Mutating a minibinder against a dehydratase

The target is a dehydratase, with the sequence: MMWYEDIEPGRVSELGSYTFTADDIVGFASQFDPQPFHLSDEAARNSLFGRLAASGWQTASVFMKLNVERIERNKAAYIARGETPPALGPSPGFDNMRWPRPVLAGDTVTYRSTTLSKRLSATRAGWGLFQELNEGFNQNGDKVFEFTANVFAPVRLAGAA

The starting minibinder has the sequence: MIEELKKALELFLKMYMGMDVKELKFLSEPEELSVSDDEIEVSFSSRYDEETNIATLTVKIRNKKTGEEETLAFPKKLPS

Computed backbone of the complex, before any changes:
């Protein structure tokens, strides 16, 4: 969450990392995506993955956890400066969510967000819209997750400091 | 950890996919959503129309060998 005026196209934000242990992979998949190749190495050996692989939804969920932590850090930073943090805007959508390579047991994924653009909303007065490329990379630098989010950000009102 | 990821998954699905977590099983059958095979790549997009308050989830299925694409669209009016 940021005021529209504080959003900087071209900024890269490092969100953090997460190691996908075999136990975490099986635990998540057992509840949310119980495909055989997410549940055992034996089943995965006969799959396209060749090894125990994480659900793509686990990869997305880790991004969301780290993104919520970023939202909280941004809020805390505004408060620490004696400023009012902005309201969280709705997401009007996203583009090109995909998983280019699997995440295998033992992989560490590092996530980052890149601000691509911003513009004032043509239909929602007092709001801007920005695009943010969200990416996850494994320890070898391979991209394992991406999507481009569209996010509303409120325009700072005069005296809103 | 797993409880934190459950909440994150629920928020991700609601915010970006317009879904409850219960609906995820429906999307993961018969195909793994997070997996592409040698022939098929699956990707997702969502568009929100501010004027109608409708979010449309689009699933693109691409044949990697031929480049042919199929697109499925799932419109949903969001709560006010």
């Amino acid at each position: 969450m940021m005021w529209y005026e504080d959003i900087e196209p071209g900024r890269v934000s490092e969100l953090g990392s997460y190691t996908f242990t075999a136990d975490d992979i099986v635990g998540f998949a057992s509840q949310f995506d119980p495909q055989p190749f997410h549940l055992s190495d034996e089943a995965a050996r006969n799959s396209l993955f060749g090894r125990l692989a994480a659900s793509g939804w686990q990869t997305a969920s880790v991004f969301m956890k780290l993104n919520v932590e970023r939202i909280e850090r941004n809020k805390a930073a505004y408060i620490a400066r004696g400023e009012t943090p902005p309201a969280l805007g709705p997401s009007p959508g996203f583009d090109n969510m995909r998983w280019p390579r699997p995440v295998l047991a033992g992989d560490t994924v590092t996530y980052r967000s890149t601000t691509l653009s911003k513009r004032l909303s043509a239909t929602r007065a007092g709001w801007g819209l920005f695009q943010e490329l969200n990416e996850g990379f494994n320890q070898n630098g391979d991209k394992v997750f991406e999507f481009t989010a569209n996010v509303f950000a409120p325009v700072r009102l005069a005296g809103a400091a | 950890m797993i409880e934190e990821l459950k909440k994150a998954l629920e928020l991700f699905l609601k915010m970006y996919m317009g879904m409850d977590v219960k609906e995820l099983k429906f999307l993961s059958e018969p195909e793994e959503l997070s997996v592409s095979d040698d022939e098929i790549e699956v990707s997702f997009s969502s568009r929100y129309d501010e004027e109608t308050n409708i979010a449309t989830l689009t699933v693109k299925i691409r044949n990697k060998k031929t480049g042919e694409e199929e697109t499925l669209a799932f419109p949903k009016k969001l709560p006010s």

All structures and outcomes here are computed by a structural model, so they are plausible predictions that no experiment has checked.

What happens when the binder's glutamate 4 goes to aspartate and glutamate 50 to leucine? The design scores level with the starting sequence, which remains the current lead. In the first helix, Asp4 still rests against the target's Lys65. Leu50, in a loop, cannot make glutamate's hydrogen bond to target Thr123, and binder Glu32 leaves target Phe37. Neither lost contact seems essential.

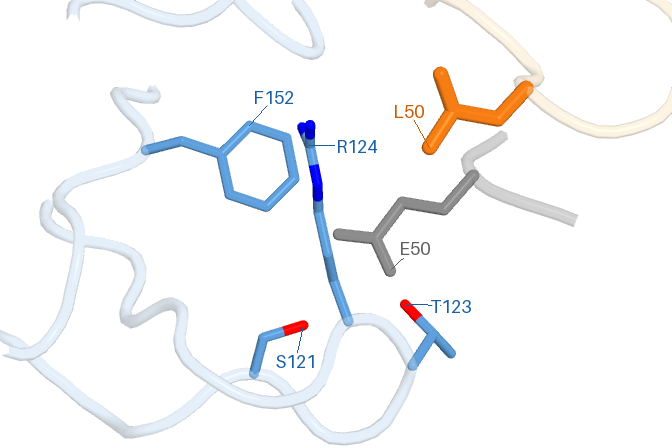
Glutamate 50 to leucine near target Thr123 and Arg124, with the old side chain gray, the new one orange and target residues blue. Here and below, any dashes link polar atoms that lie close in one sampled model; only those that persist from model to model count as bonds in the text.

How does the binder respond to alanine 8 to glycine with glutamate 32 to tyrosine? The modelled interaction is essentially unchanged, and neither mutation is kept. Ala8 nestles against the target's Ser61, Met64 and Lys65, whereas glycine only grazes the first two. Tyr32, in the second helix, gives up the contact with target Phe37. Binder Leu9 gains a backbone hydrogen bond to target Ser61 and binder Tyr16 reaches target Met64, perhaps offsetting these and other losses.

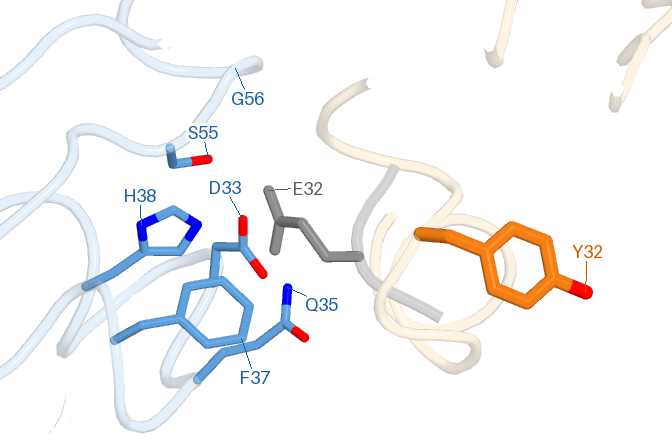
Glutamate 32 to tyrosine near target Asp33, Gln35 and Phe37.

What does glutamate 51 to alanine do? It makes no appreciable difference to the prediction, so the current lead stands. Neither side chain at this binder loop position holds a lasting contact with the target.

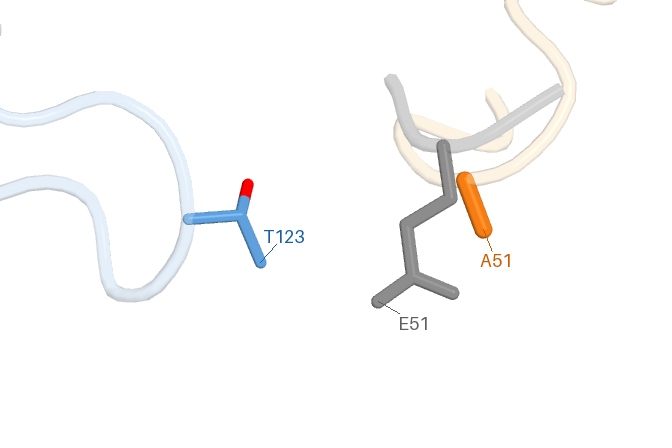
Glutamate 51 to alanine near target Thr123.

What about alanine 8 to leucine? This is predicted to destabilize the complex and is dropped. The model no longer places the binder reliably. Since alanine already lies against the target's Ser61, Met64 and Lys65, and glycine is tolerated, leucine is probably too bulky for the space between the helices.

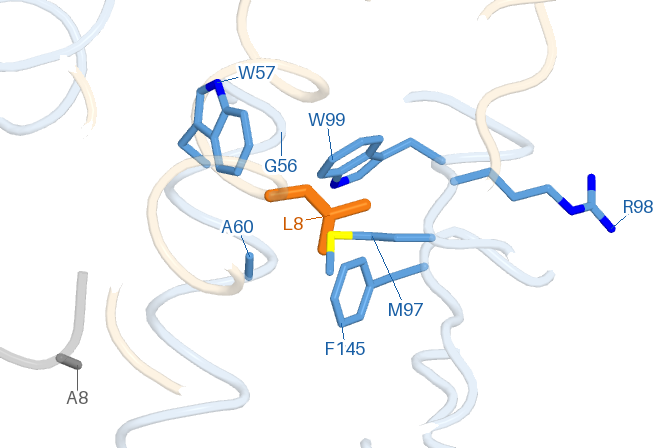
Alanine 8 to leucine, superimposed, with target Trp57, Ala60 and Met97.

How do phenylalanine 12 to isoleucine and aspartate 37 to glycine fare together? The design scores below the current lead and has no dependable pose. Binder Phe12 fills a hydrophobic pocket made of the target's Ala60, Phe63, Met64, Met97, Phe145 and Phe147, while the binder's loop residue Asp37 just brushes target Leu48. A shorter, branched side chain underfilling that pocket is the likelier cause, though the glycine may contribute.

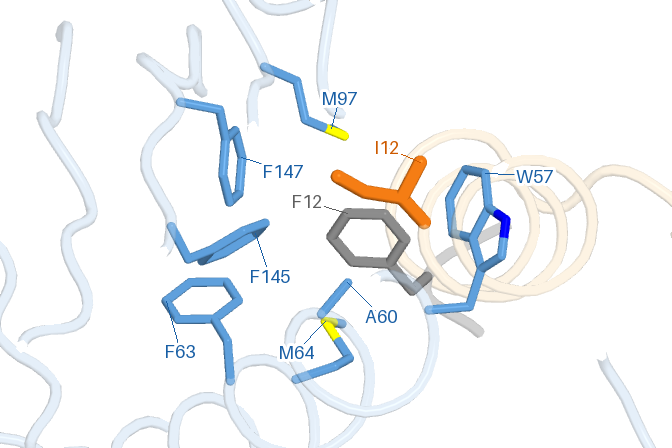
Phenylalanine 12 to isoleucine, superimposed, among target Phe63, Met64, Met97, Phe145 and Phe147.

What follows from glutamate 31 to tyrosine with alanine 55 to serine? The modelled interaction gets stronger, and this design becomes the current lead. Glu31, in the binder's second helix, has no steady partner. Tyrosine lies against the target's Ser55, Gly56 and Trp99 and hydrogen bonds to the Gly56 backbone, a plausible use of both ring and hydroxyl. Binder position 55, in the second strand, holds no stable target contact before or after. The pair alone cannot show which mutation matters.

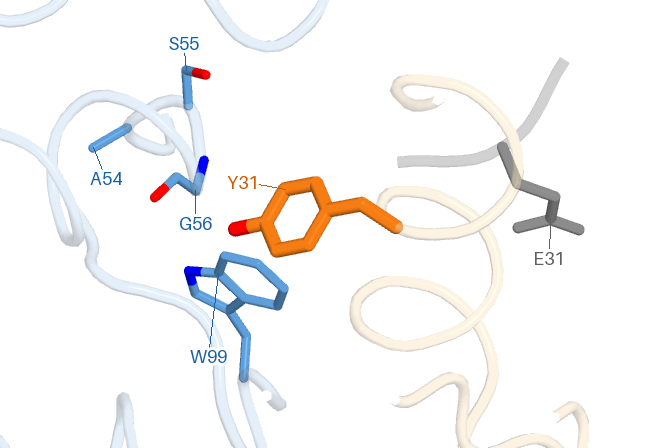
Glutamate 31 to tyrosine, superimposed, beside target Ser55, Gly56 and Trp99.

What is the effect of methionine 17 to arginine with serine 28 to lysine? The design scores far below the current lead, and its placement becomes uncertain. Binder Met17 sits against the target's Trp57, Phe94 and Met97, a greasy patch where burying a charge would probably be costly. Binder Ser28 lightly touches target Asp33 and Trp57, so a long lysine could also interfere.

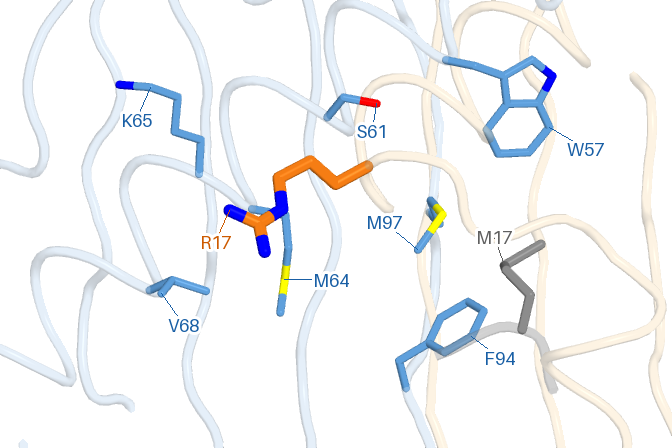
Methionine 17 to arginine, superimposed, with target Trp57, Phe94 and Met97.

How does serine 28 to glycine combine with serine 46 to glutamine? The pair is predicted to destabilize the complex severely, leaving no trustworthy pose, and is discarded. Ser46, in the binder's first strand, pairs backbone to backbone with target Phe94 and also packs against it. A longer side chain might disturb that pairing, or glycine might loosen the binder's second helix.

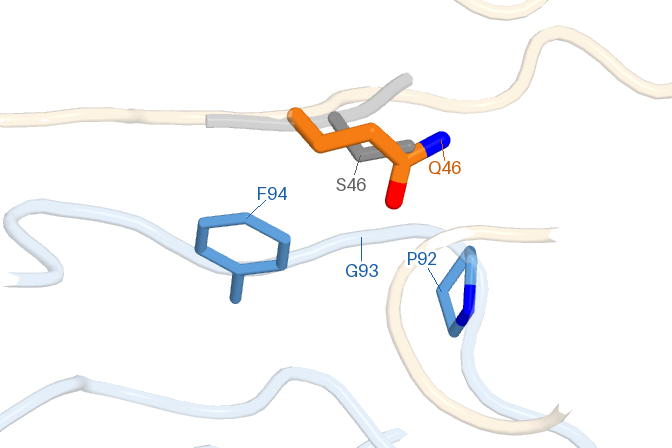
Serine 46 to glutamine beside target Pro92, Gly93 and Phe94.

What comes of leucine 9 to isoleucine and tyrosine 16 to tryptophan? The modelled interaction gets much weaker, with no settled pose, so the current lead stays. Binder Leu9 lies on the target's Phe28 and Phe32, and binder Tyr16 on its Phe94 and Phe147. Both replacements are hydrophobic, so shape is the suspect: isoleucine branches closer to the backbone, and tryptophan needs more room.

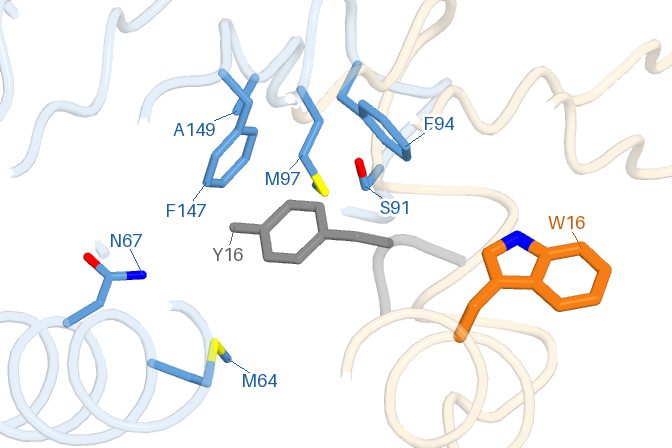
Tyrosine 16 to tryptophan, superimposed, near target Phe94 and Phe147.

What does methionine 17 to phenylalanine bring? The design scores far above the current lead and replaces it. Phe17 keeps methionine's contacts with the target's Phe94 and Met97 but loses Trp57, and binder Tyr31 slips off target Gly56. Added contact is therefore a poor explanation, although binder Met1 regains target Tyr18. A rigid aromatic ring may simply suit this hydrophobic patch better than a flexible chain.

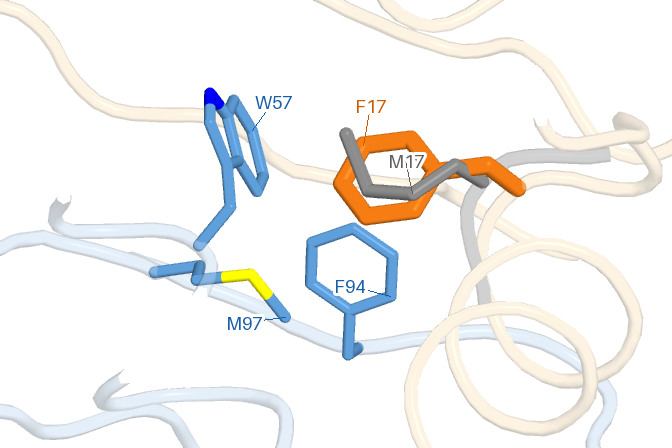
Methionine 17 to phenylalanine with target Trp57, Phe94 and Met97.

What happens on returning the binder's serine 55 to alanine? The modelled interaction gets weaker, so serine stays. Neither residue steadily touches the target, and the contacts offer no explanation. The result does caution against crediting binder Tyr31 with the whole of the earlier gain.

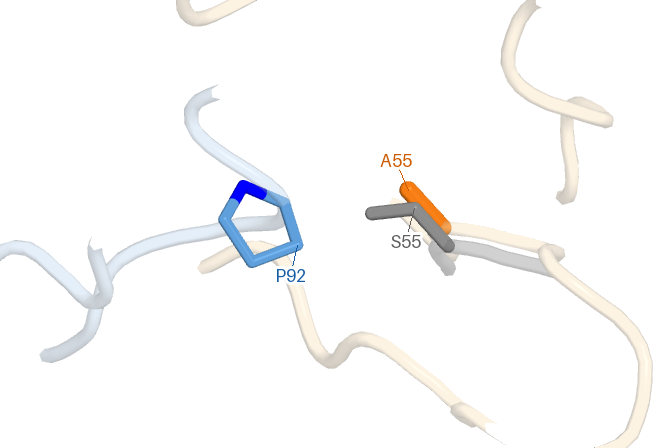
Serine 55 to alanine near target Pro92.

How does glutamate 4 to glutamine fare alongside tyrosine 16 to tryptophan? The design falls far below the current lead in score and cannot be placed with confidence. Glutamine is a mild change for the residue resting on target Lys65. Trp16 has now accompanied a large drop with two different partners, suggesting that it fits poorly against the target's Phe94 and Phe147, though it is never tested alone.

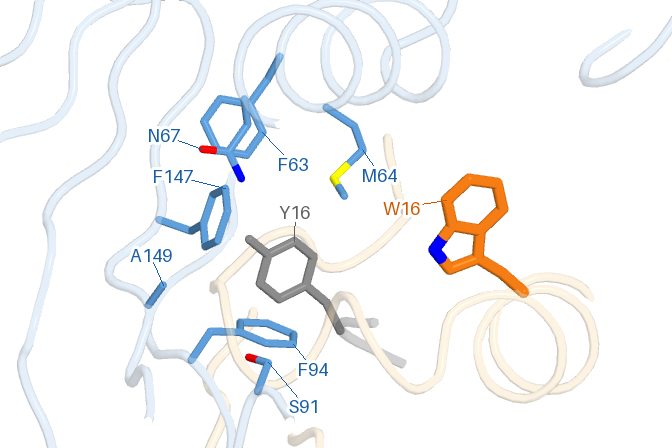
Tyrosine 16 to tryptophan, superimposed, near target Met64, Phe94 and Phe147.

What about glutamate 4 to arginine with leucine 5 to proline? These mutations are predicted to destabilize the complex greatly and are not kept. Position 4 loses the target's Lys65, and position 5 loses its Phe28, Ser61 and Val62. Binder Met1, Ile2 and Ala8 shed contacts too, as though the start of the helix peels away. Proline tends to break helices and arginine may repel Lys65, so either could be responsible.

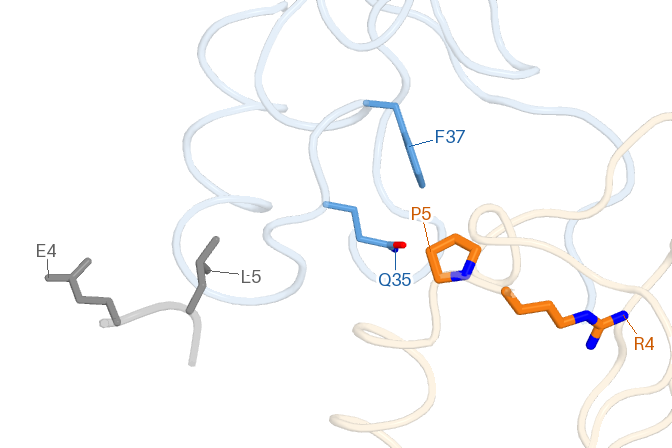
Glutamate 4 to arginine and leucine 5 to proline, superimposed, with target Gln35 and Phe37.

Where do tyrosine 31 to glutamine and serine 55 to leucine leave the design? It scores about even with the current lead, which is retained. Gln31 keeps tyrosine's contact with target Trp99 and adds Trp57, while binder Leu55 has no steady target partner. Position 31 apparently need not be aromatic, nor position 55 polar, at least in this combination.

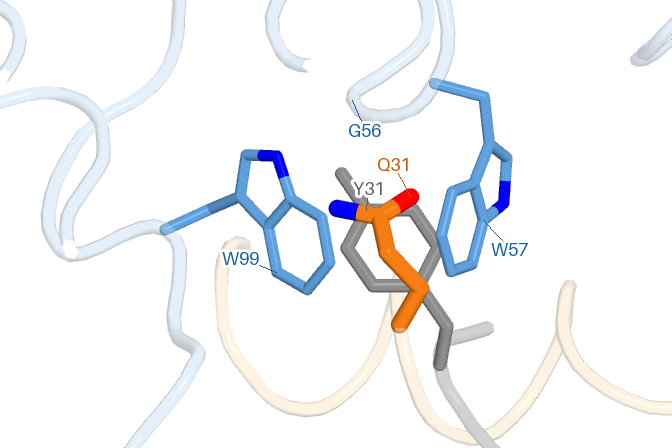
Tyrosine 31 to glutamine with target Gly56, Trp57 and Trp99.

What results from leucine 9 to glutamate with arginine 47 to phenylalanine? The modelled interaction gets far weaker, no reliable pose emerges, and both are dropped. Glutamate puts a charge where leucine meets the target's Phe28 and Phe32, which is probably unfavorable. Arg47, in the binder's first strand, only skims target Pro92 and Asp95 in the current lead, but losing its positive charge near that aspartate may also matter.

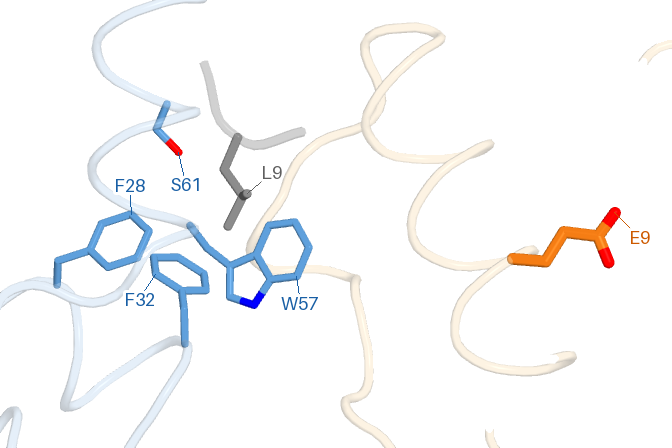
Leucine 9 to glutamate, superimposed, near target Phe28 and Phe32.

What does aspartate 37 to glutamate change? The predicted stability hardly moves, and aspartate stays. Either acid in this binder loop just grazes target Leu48. Contacts appear elsewhere, including binder Asp38 with that leucine, without any evident benefit.

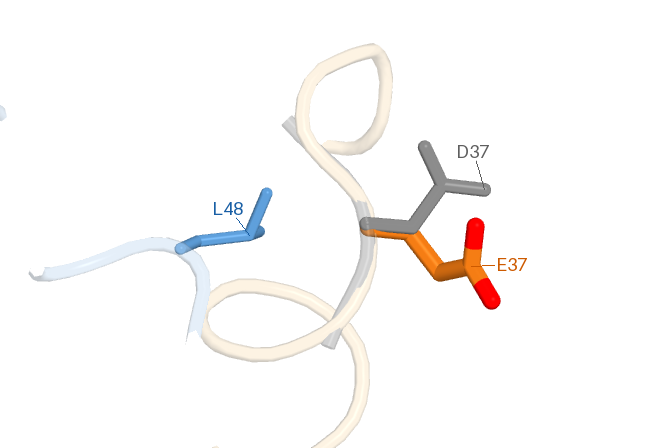
Aspartate 37 to glutamate beside target Leu48.

How do proline 30 to phenylalanine and serine 36 to leucine perform? They are predicted to stabilize the complex, and this design becomes the current lead. Both lie in the binder's second helix. Position 30 has no steady target contact either way, and position 36 still only brushes target Leu48, although binder Tyr31 recovers target Gly56. The contacts explain little; both substitutions may favor a more regular helix.

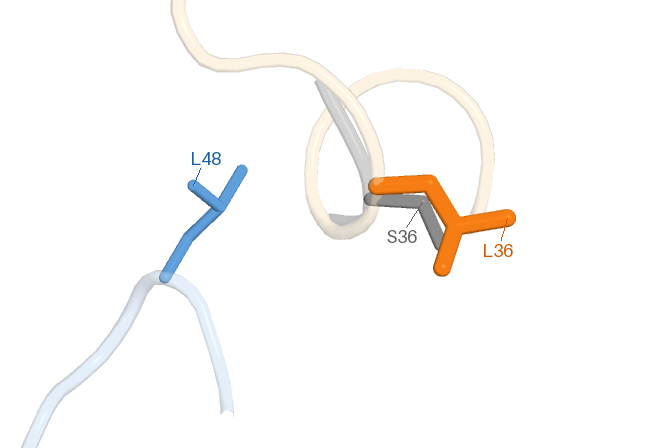
Serine 36 to leucine beside target Leu48.

That design is the best overall, scoring far above the start with a confidently predicted interface. It carries the new residues Phe17, Phe30, Tyr31, Leu36 and Ser55, and its sequence is: MIEELKKALELFLKMYFGMDVKELKFLSEFYELSVLDDEIEVSFSSRYDEETNISTLTVKIRNKKTGEEETLAFPKKLPS

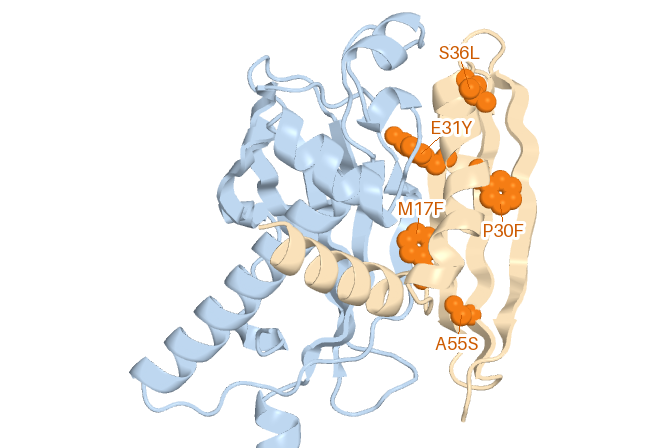
The final complex, with the target pale blue, the binder pale orange and side chains that differ from the start as orange spheres.

For this target, the predictions favor a first helix with a closely fitted hydrophobic face. Binder Leu5 and Leu9 cover the surface around target Phe28, and a small residue at position 8 faces target Ser61 and Met64. Binder Phe12, Tyr16 and Phe17 supply rings for the region formed by target Phe94, Met97 and Phe147, with phenylalanine at 17 the clearest single gain. The binder's first strand, from Phe44 to Tyr48, makes backbone hydrogen bonds along target Pro92 to Met97, while binder Glu41 and Arg47 form salt bridges with target Arg98 and Asp95. Binder position 31 can meet target Trp99 with tyrosine or, paired with Leu55, glutamine. Serine beats alanine at binder position 55, for reasons the contacts do not reveal.

The predictions disfavor leucine at binder position 8. Less certainly, since these mutations come in pairs, they warn against charges at 9 or 17, isoleucine at 9 or 12, tryptophan at 16, proline at 5 and glutamine at 46. The binder's loop positions 37, 50 and 51 appear more forgiving.